Design review of a minibinder against a cyclic phosphodiesterase-like protein

The target was a cyclic phosphodiesterase-like protein from Opitutae, or possibly one domain of it, with this sequence: MKARHHSYWLMPCPDDHSLLQGIIKELAHRYDTPVFPPHLTLFAGPASPEGEASQILDTLQEKQIPESLVVTGLDATTRYTMTLFLRCQPVPELFALHDLIGKQAPPSEYLLDPHLSLLYADLPLSTKQGLAHELALPLRKIRFDRIRIVGHPSPVESQEDLSDFQDIAEREFHQDS

The starting design was a minibinder of 72 residues: GLKEELRRILKALADLYWATVQYTNDVFRAYRKNPGVYESEEDYERDIRMLKRIIKIILAIAFAVERLEKAV

This is the structural model for those sequences.
Amino acid sequence: MKARHHSYWLMPCPDDHSLLQGIIKELAHRYDTPVFPPHLTLFAGPASPEGEASQILDTLQEKQIPESLVVTGLDATTRYTMTLFLRCQPVPELFALHDLIGKQAPPSEYLLDPHLSLLYADLPLSTKQGLAHELALPLRKIRFDRIRIVGHPSPVESQEDLSDFQDIAEREFHQDS
Amino acid sequence: GLKEELRRILKALADLYWATVQYTNDVFRAYRKNPGVYESEEDYERDIRMLKRIIKIILAIAFAVERLEKAV
């Protein structure tokens, strides 16, 4: 029985979400793998006591949330949840947000690695790398307007684990544009 | 020009950051799966401390280069 974790997801704005979701769905259909919402993980660790994750989200201010991140490339790894992903430029504001969440959440060894996954698949690395090499970058910049907290088993290694995700809370930012 | 070169350096630093974090995560997972890959927990903890220090140095350099790029 896997431990429960909370992940804090920086979510793309509606237009970028629609574009990225389309790519995720197309890849999931091609490889018969799960569909998941496009997101960038800001922080992940042991589940907070009931209600505390939502309270952490409530402490965040509009100016602390990056409006966008530059996409720096496509890559692949052997890990299930990092099969094919967009790499994003590490910027001070993002790491400050990560640290602000981490100060309030239960202790975690999560290392912020700014990326947005496009595919979760148990495929050979050479297949994943071929995809990363062939696929054109879908956008130069991702714009963000929400943070979502999800509860899930950890580590996430299979479709079964993905079926056990639970939405905990969500908060909108940057809504005036 | 200089601004373009700084942007190239920023991309290289982002790539280095990513690679170092992935390696560190690989060390985390390897130890969790089999602690015997290290002779002791102290050796493991020492390696993790060094990797975290390297990560902080990479970020400090990247953020400094970013400030220079914005100033040019």

The site on the target consisted largely of loops. It included a nonpolar patch of P90, V91, P92 and F95, a loop bearing E109, L111, L112 and D113, and an area around T77, R79, F85 and R87. The binder faced it with two helices. All structures and binding outcomes here were predicted from modeled complexes, and none was measured.

The first candidate carried A14K, and the predicted consequence for complex formation was a large loss. Binder A14, in the first helix, had rested against target P90. With lysine there, no reliable binding pose emerged, possibly because a long, charged side chain could not fit where a methyl group had been.

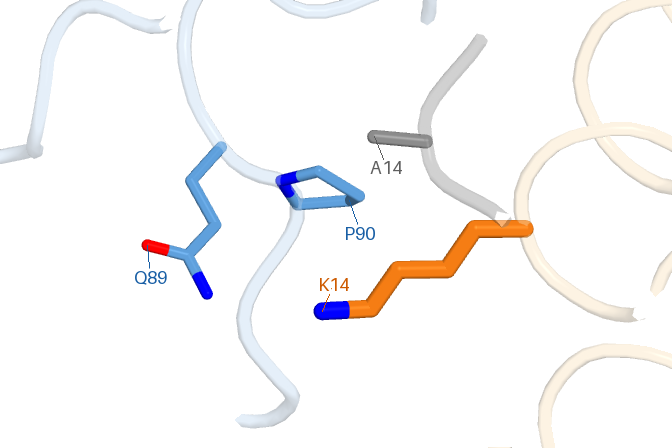
Binder mutation A14K, with the old side chain in gray, the new one in orange, and target Q89 and P90 in blue. The close-ups each come from a single predicted structure, whose polar contacts are dashed; some don't hold up in repeat predictions, and the text doesn't count them.

Compared with the starting design, the binder carrying E66D showed about the same predicted affinity. Binder E66, in the second helix, had lain against target P92, which the shorter aspartate only grazed. That contact seemed to contribute little, and the glutamate was kept.

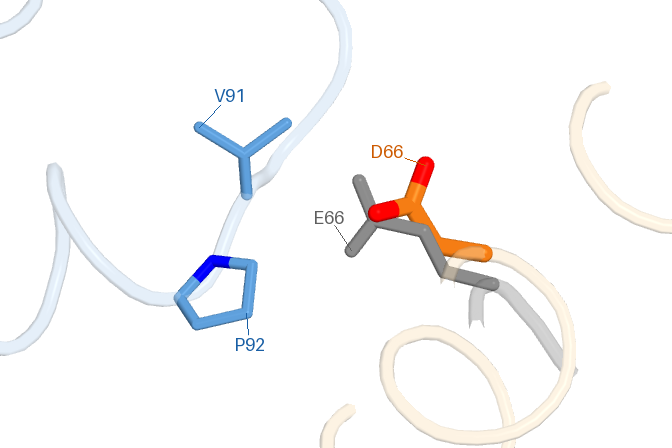
Binder mutation E66D beside target V91 and P92.

Between the starting design and the N25V candidate, the better predicted binder was the starting design. Binder N25, in the first helix, had just brushed target L111, whereas valine leaned on target R79. Meanwhile target L111 lost its contact with binder F28 and gained one with binder K52, an exchange that may have been unfavorable.

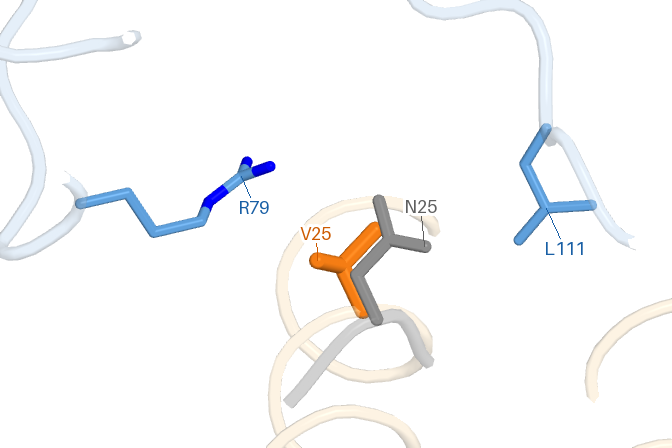
Binder mutation N25V with target R79 and L111.

With L10H/V21M, the modeled interaction was severely undermined. In the binder's first helix, L10 had scarcely reached target Q89, while V21 had sat against target L111 and D113. The candidate could not be placed with confidence. Methionine may have crowded the target loop, but its effect could not be separated from that of the histidine.

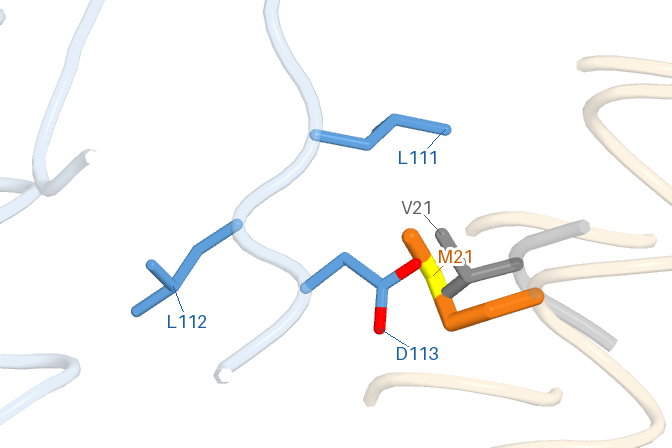
Binder mutation V21M with target L111, L112 and D113.

For the binder carrying A62L, predicted association was strongly favored over the starting design. Binder A62, in the second helix, had made no lasting contact, but leucine reached target P90, and binder F28 also gained contact with target E109. The larger side chain probably covered nonpolar surface on the proline that alanine had left open. This became the best design so far.

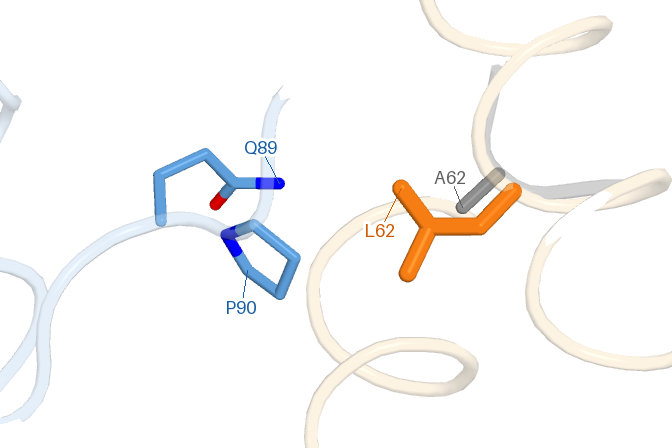
Binder mutation A62L beside target Q89 and P90.

Adding N25Y made no appreciable difference to predicted complex formation. Binder N25 had only skimmed target R79 and L111, while tyrosine lay against both and hydrogen bonded to the L111 backbone. However, binder F28 and R29 lost their packing with target E109 and R79, respectively, and the binder's A14 backbone lost a hydrogen bond to target R87. Gains and losses may have canceled, and the mutation was not kept.

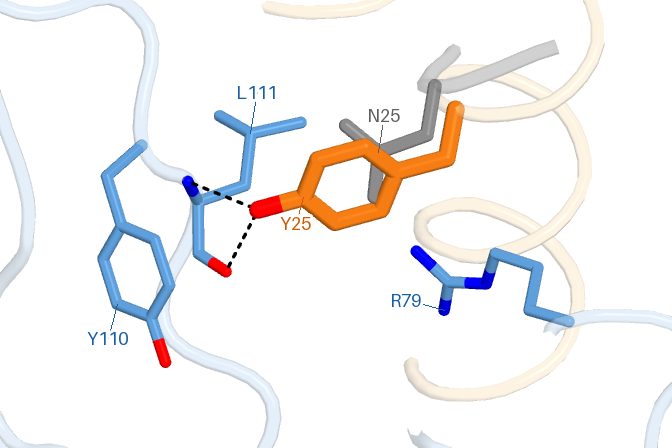
Binder mutation N25Y with target R79, Y110 and L111.

Relative to the best design so far, the Y17K candidate showed a large loss of predicted affinity. Binder Y17, in the first helix, had linked two parts of the site, packing against target F95 and hydrogen bonding to the backbone of target L112. Lysine instead formed a salt bridge with target D113, and the binder adopted a different pose. The charge pair apparently could not replace an aromatic ring tipped with a hydroxyl.

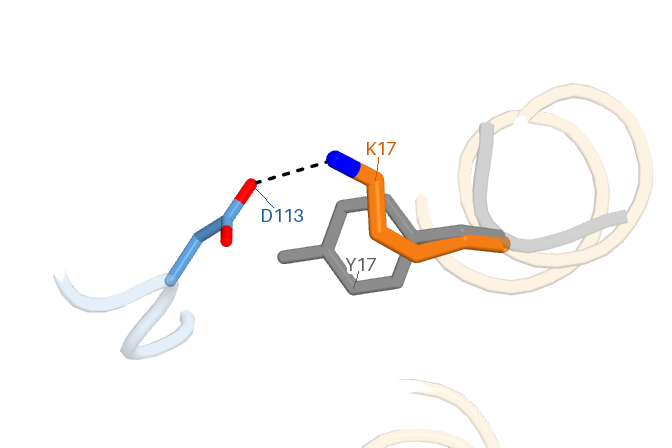
Binder mutation Y17K near target D113, with the old binder laid onto the new pose.

Of the best design so far and the E39P candidate, neither was clearly predicted to bind better. Binder position 39 lay in a loop and had no stable contact with the target as either residue. The hydrogen bond from the binder's A14 backbone to target R87 and the salt bridge from binder K52 to target E109 both disappeared, suggesting that neither was essential. The proline was not carried forward.

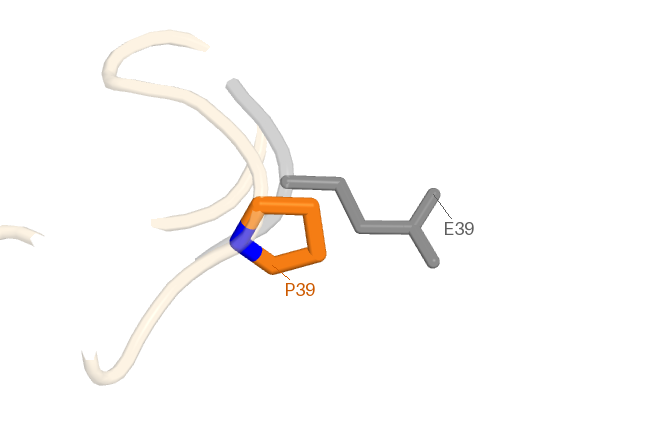
Binder mutation E39P, with no target residue close enough to be drawn.

F63Y greatly weakened the modeled interaction. Binder F63, in the second helix, had spanned target P90, V91, P92 and F95, while tyrosine retained only V91 and P92. The added hydroxyl probably fit poorly against this nonpolar patch, since burying a polar group without a partner is costly.

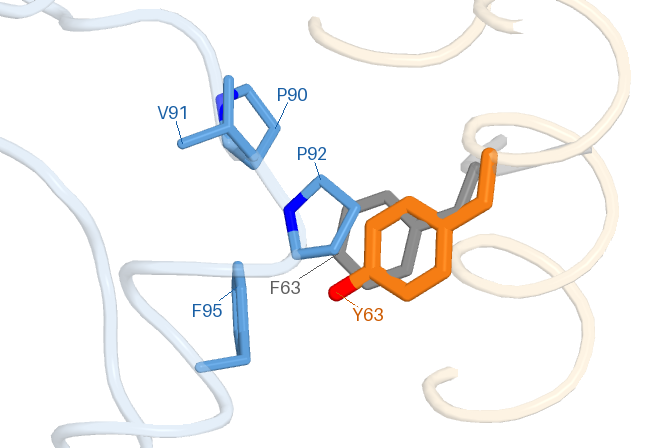
Binder mutation F63Y with target P90, V91, P92 and F95.

For the F28M/E66Q candidate, predicted association was favored over the best design so far. In the binder's first helix, M28 lay against target E109 and L111, as the phenylalanine had. Binder E66 had made only glancing contact with target P90, V91 and P92, whereas Q66 hydrogen bonded to the P90 backbone. An amide can donate such a bond and a carboxylate cannot, which may explain the gain, although neither mutation was tested alone. Both were carried forward with A62L.

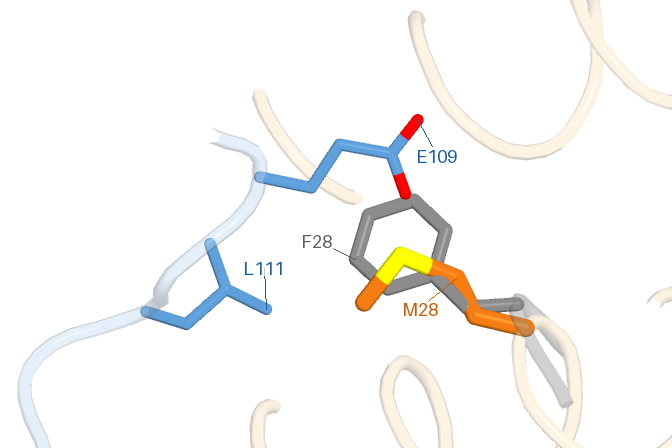
Binder mutation F28M beside target E109 and L111.

R29A had little consequence for predicted complex formation. Binder R29, in the first helix, had touched target R79, placing two positive charges together. Alanine removed both the contact and the likely repulsion, and binder W18 gained a hydrogen bond to target D113. These effects may have been small or offsetting, and the arginine stayed.

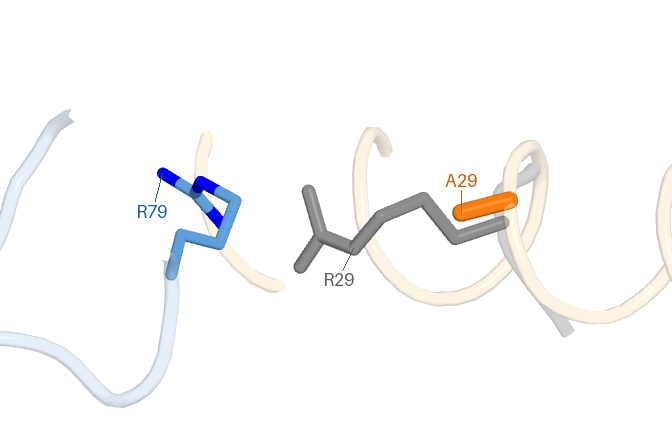
Binder mutation R29A near target R79.

Against the best design so far, the binder carrying N25D/F63M showed a steep drop in predicted affinity. Binder N25 had lightly touched target L111, while D25 met target R79 in a salt bridge. Binder M63 kept target V91, P92 and F95 but lost P90. Elsewhere, binder W18 gained packing with target M82 and D113, and binder V21 with target D113. Losing the aromatic ring plausibly outweighed these additions, though the aspartate could also have been responsible.

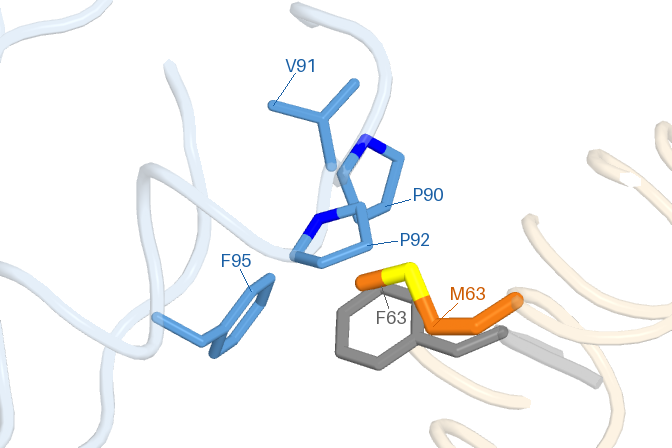
Binder mutation F63M with target P90, V91, P92 and F95.

Between the best design so far and the Q22E candidate, the prediction favored neither. Binder Q22, in the first helix, had hydrogen bonded to target D113. Glutamate formed a salt bridge with target R79 but also put a negative charge near target D113. Attraction and repulsion probably balanced, and the glutamine was retained.

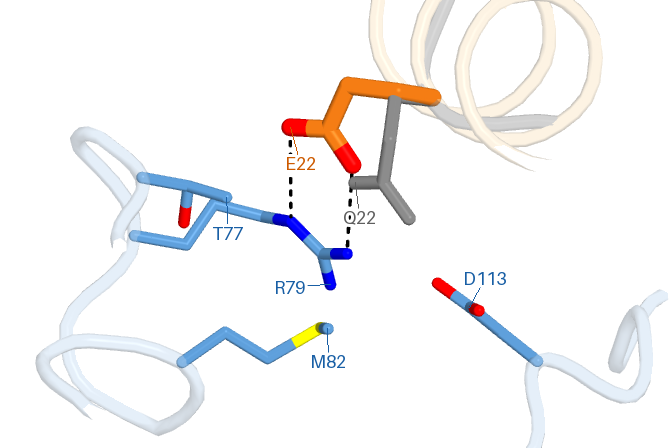
Binder mutation Q22E among target T77, R79, M82 and D113.

With W18S, the modeled interaction was reinforced. Binder W18, in the first helix, had covered target T77, F85 and R87. Serine gave up that packing and hydrogen bonded to target R87 and D113. A small hydroxyl-bearing side chain seemed to suit these charged neighbors better than a bulky indole, and the mutation joined the best design so far.

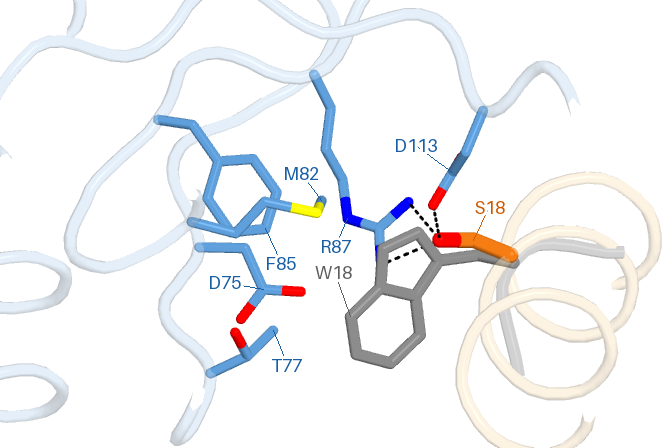
Binder mutation W18S among target D75, T77, M82, F85, R87 and D113.

For the binder carrying L62W/F63I, predicted association was strongly disfavored relative to the best design so far. Binder W62 still met target P90, as the leucine had, but binder I63 touched only target P92 and lost P90, V91 and F95. The shorter, branched isoleucine probably could not span the patch, although crowding by the tryptophan may have contributed.

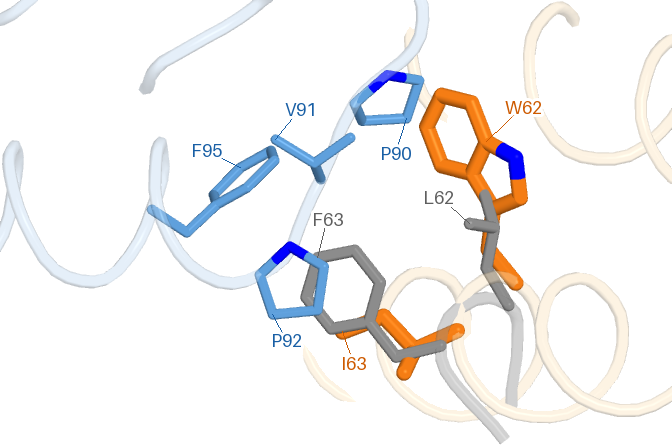
Binder mutations L62W/F63I with target P90, V91, P92 and F95.

The predicted effect of T24Y/L59F on complex formation was a large loss. In the binder's first helix, Y24 kept the threonine's contact with target L111 and added hydrogen bonds to the side chain and backbone of target E109. In the second helix, binder F59 rested on target F95, as L59 had. These contacts did not explain the loss.

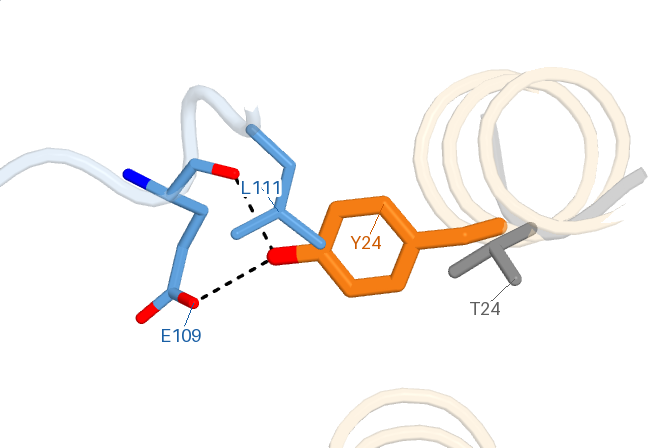
Binder mutation T24Y beside target E109 and L111.

The best design overall carried W18S/F28M/A62L/E66Q. Its interface was modeled with confidence, and it was predicted to bind far better than the starting design. Its sequence was: GLKEELRRILKALADLYSATVQYTNDVMRAYRKNPGVYESEEDYERDIRMLKRIIKIILAILFAVQRLEKAV

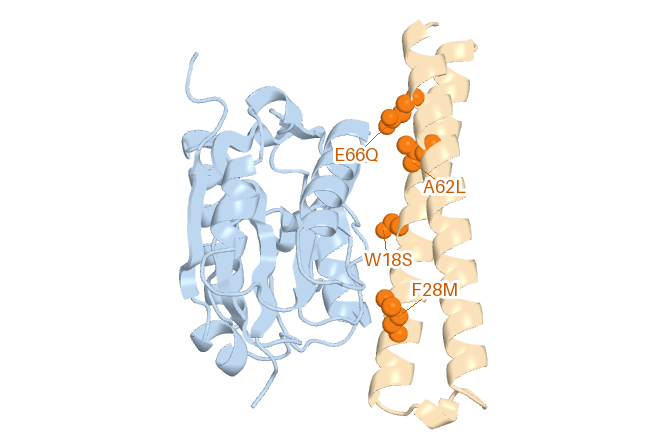
The whole final complex, with the target in pale blue, the binder in pale orange, and side chains that differ from the start as orange spheres.

The predictions favored a binder that covered the target's nonpolar patch with L59, L62 and F63, and that used Y17 to link target F95 to the L112 backbone. Binder V21, T24, M28 and K52 gathered around target L111. Polar side chains had a place where they found partners, with a small serine at binder position 18 facing target R87 and D113 and, less certainly, a glutamine at binder position 66 facing the target's P90 backbone.

The predictions disfavored lysine at binder position 14 or 17, valine at 25, and every candidate that replaced F63, although only F63Y isolated that position. The binder pairs L10H/V21M and T24Y/L59F also fared poorly. No candidate that introduced a salt bridge improved predicted binding, so the modeled preference was for well-fitted nonpolar packing supported by hydrogen bonds from uncharged side chains.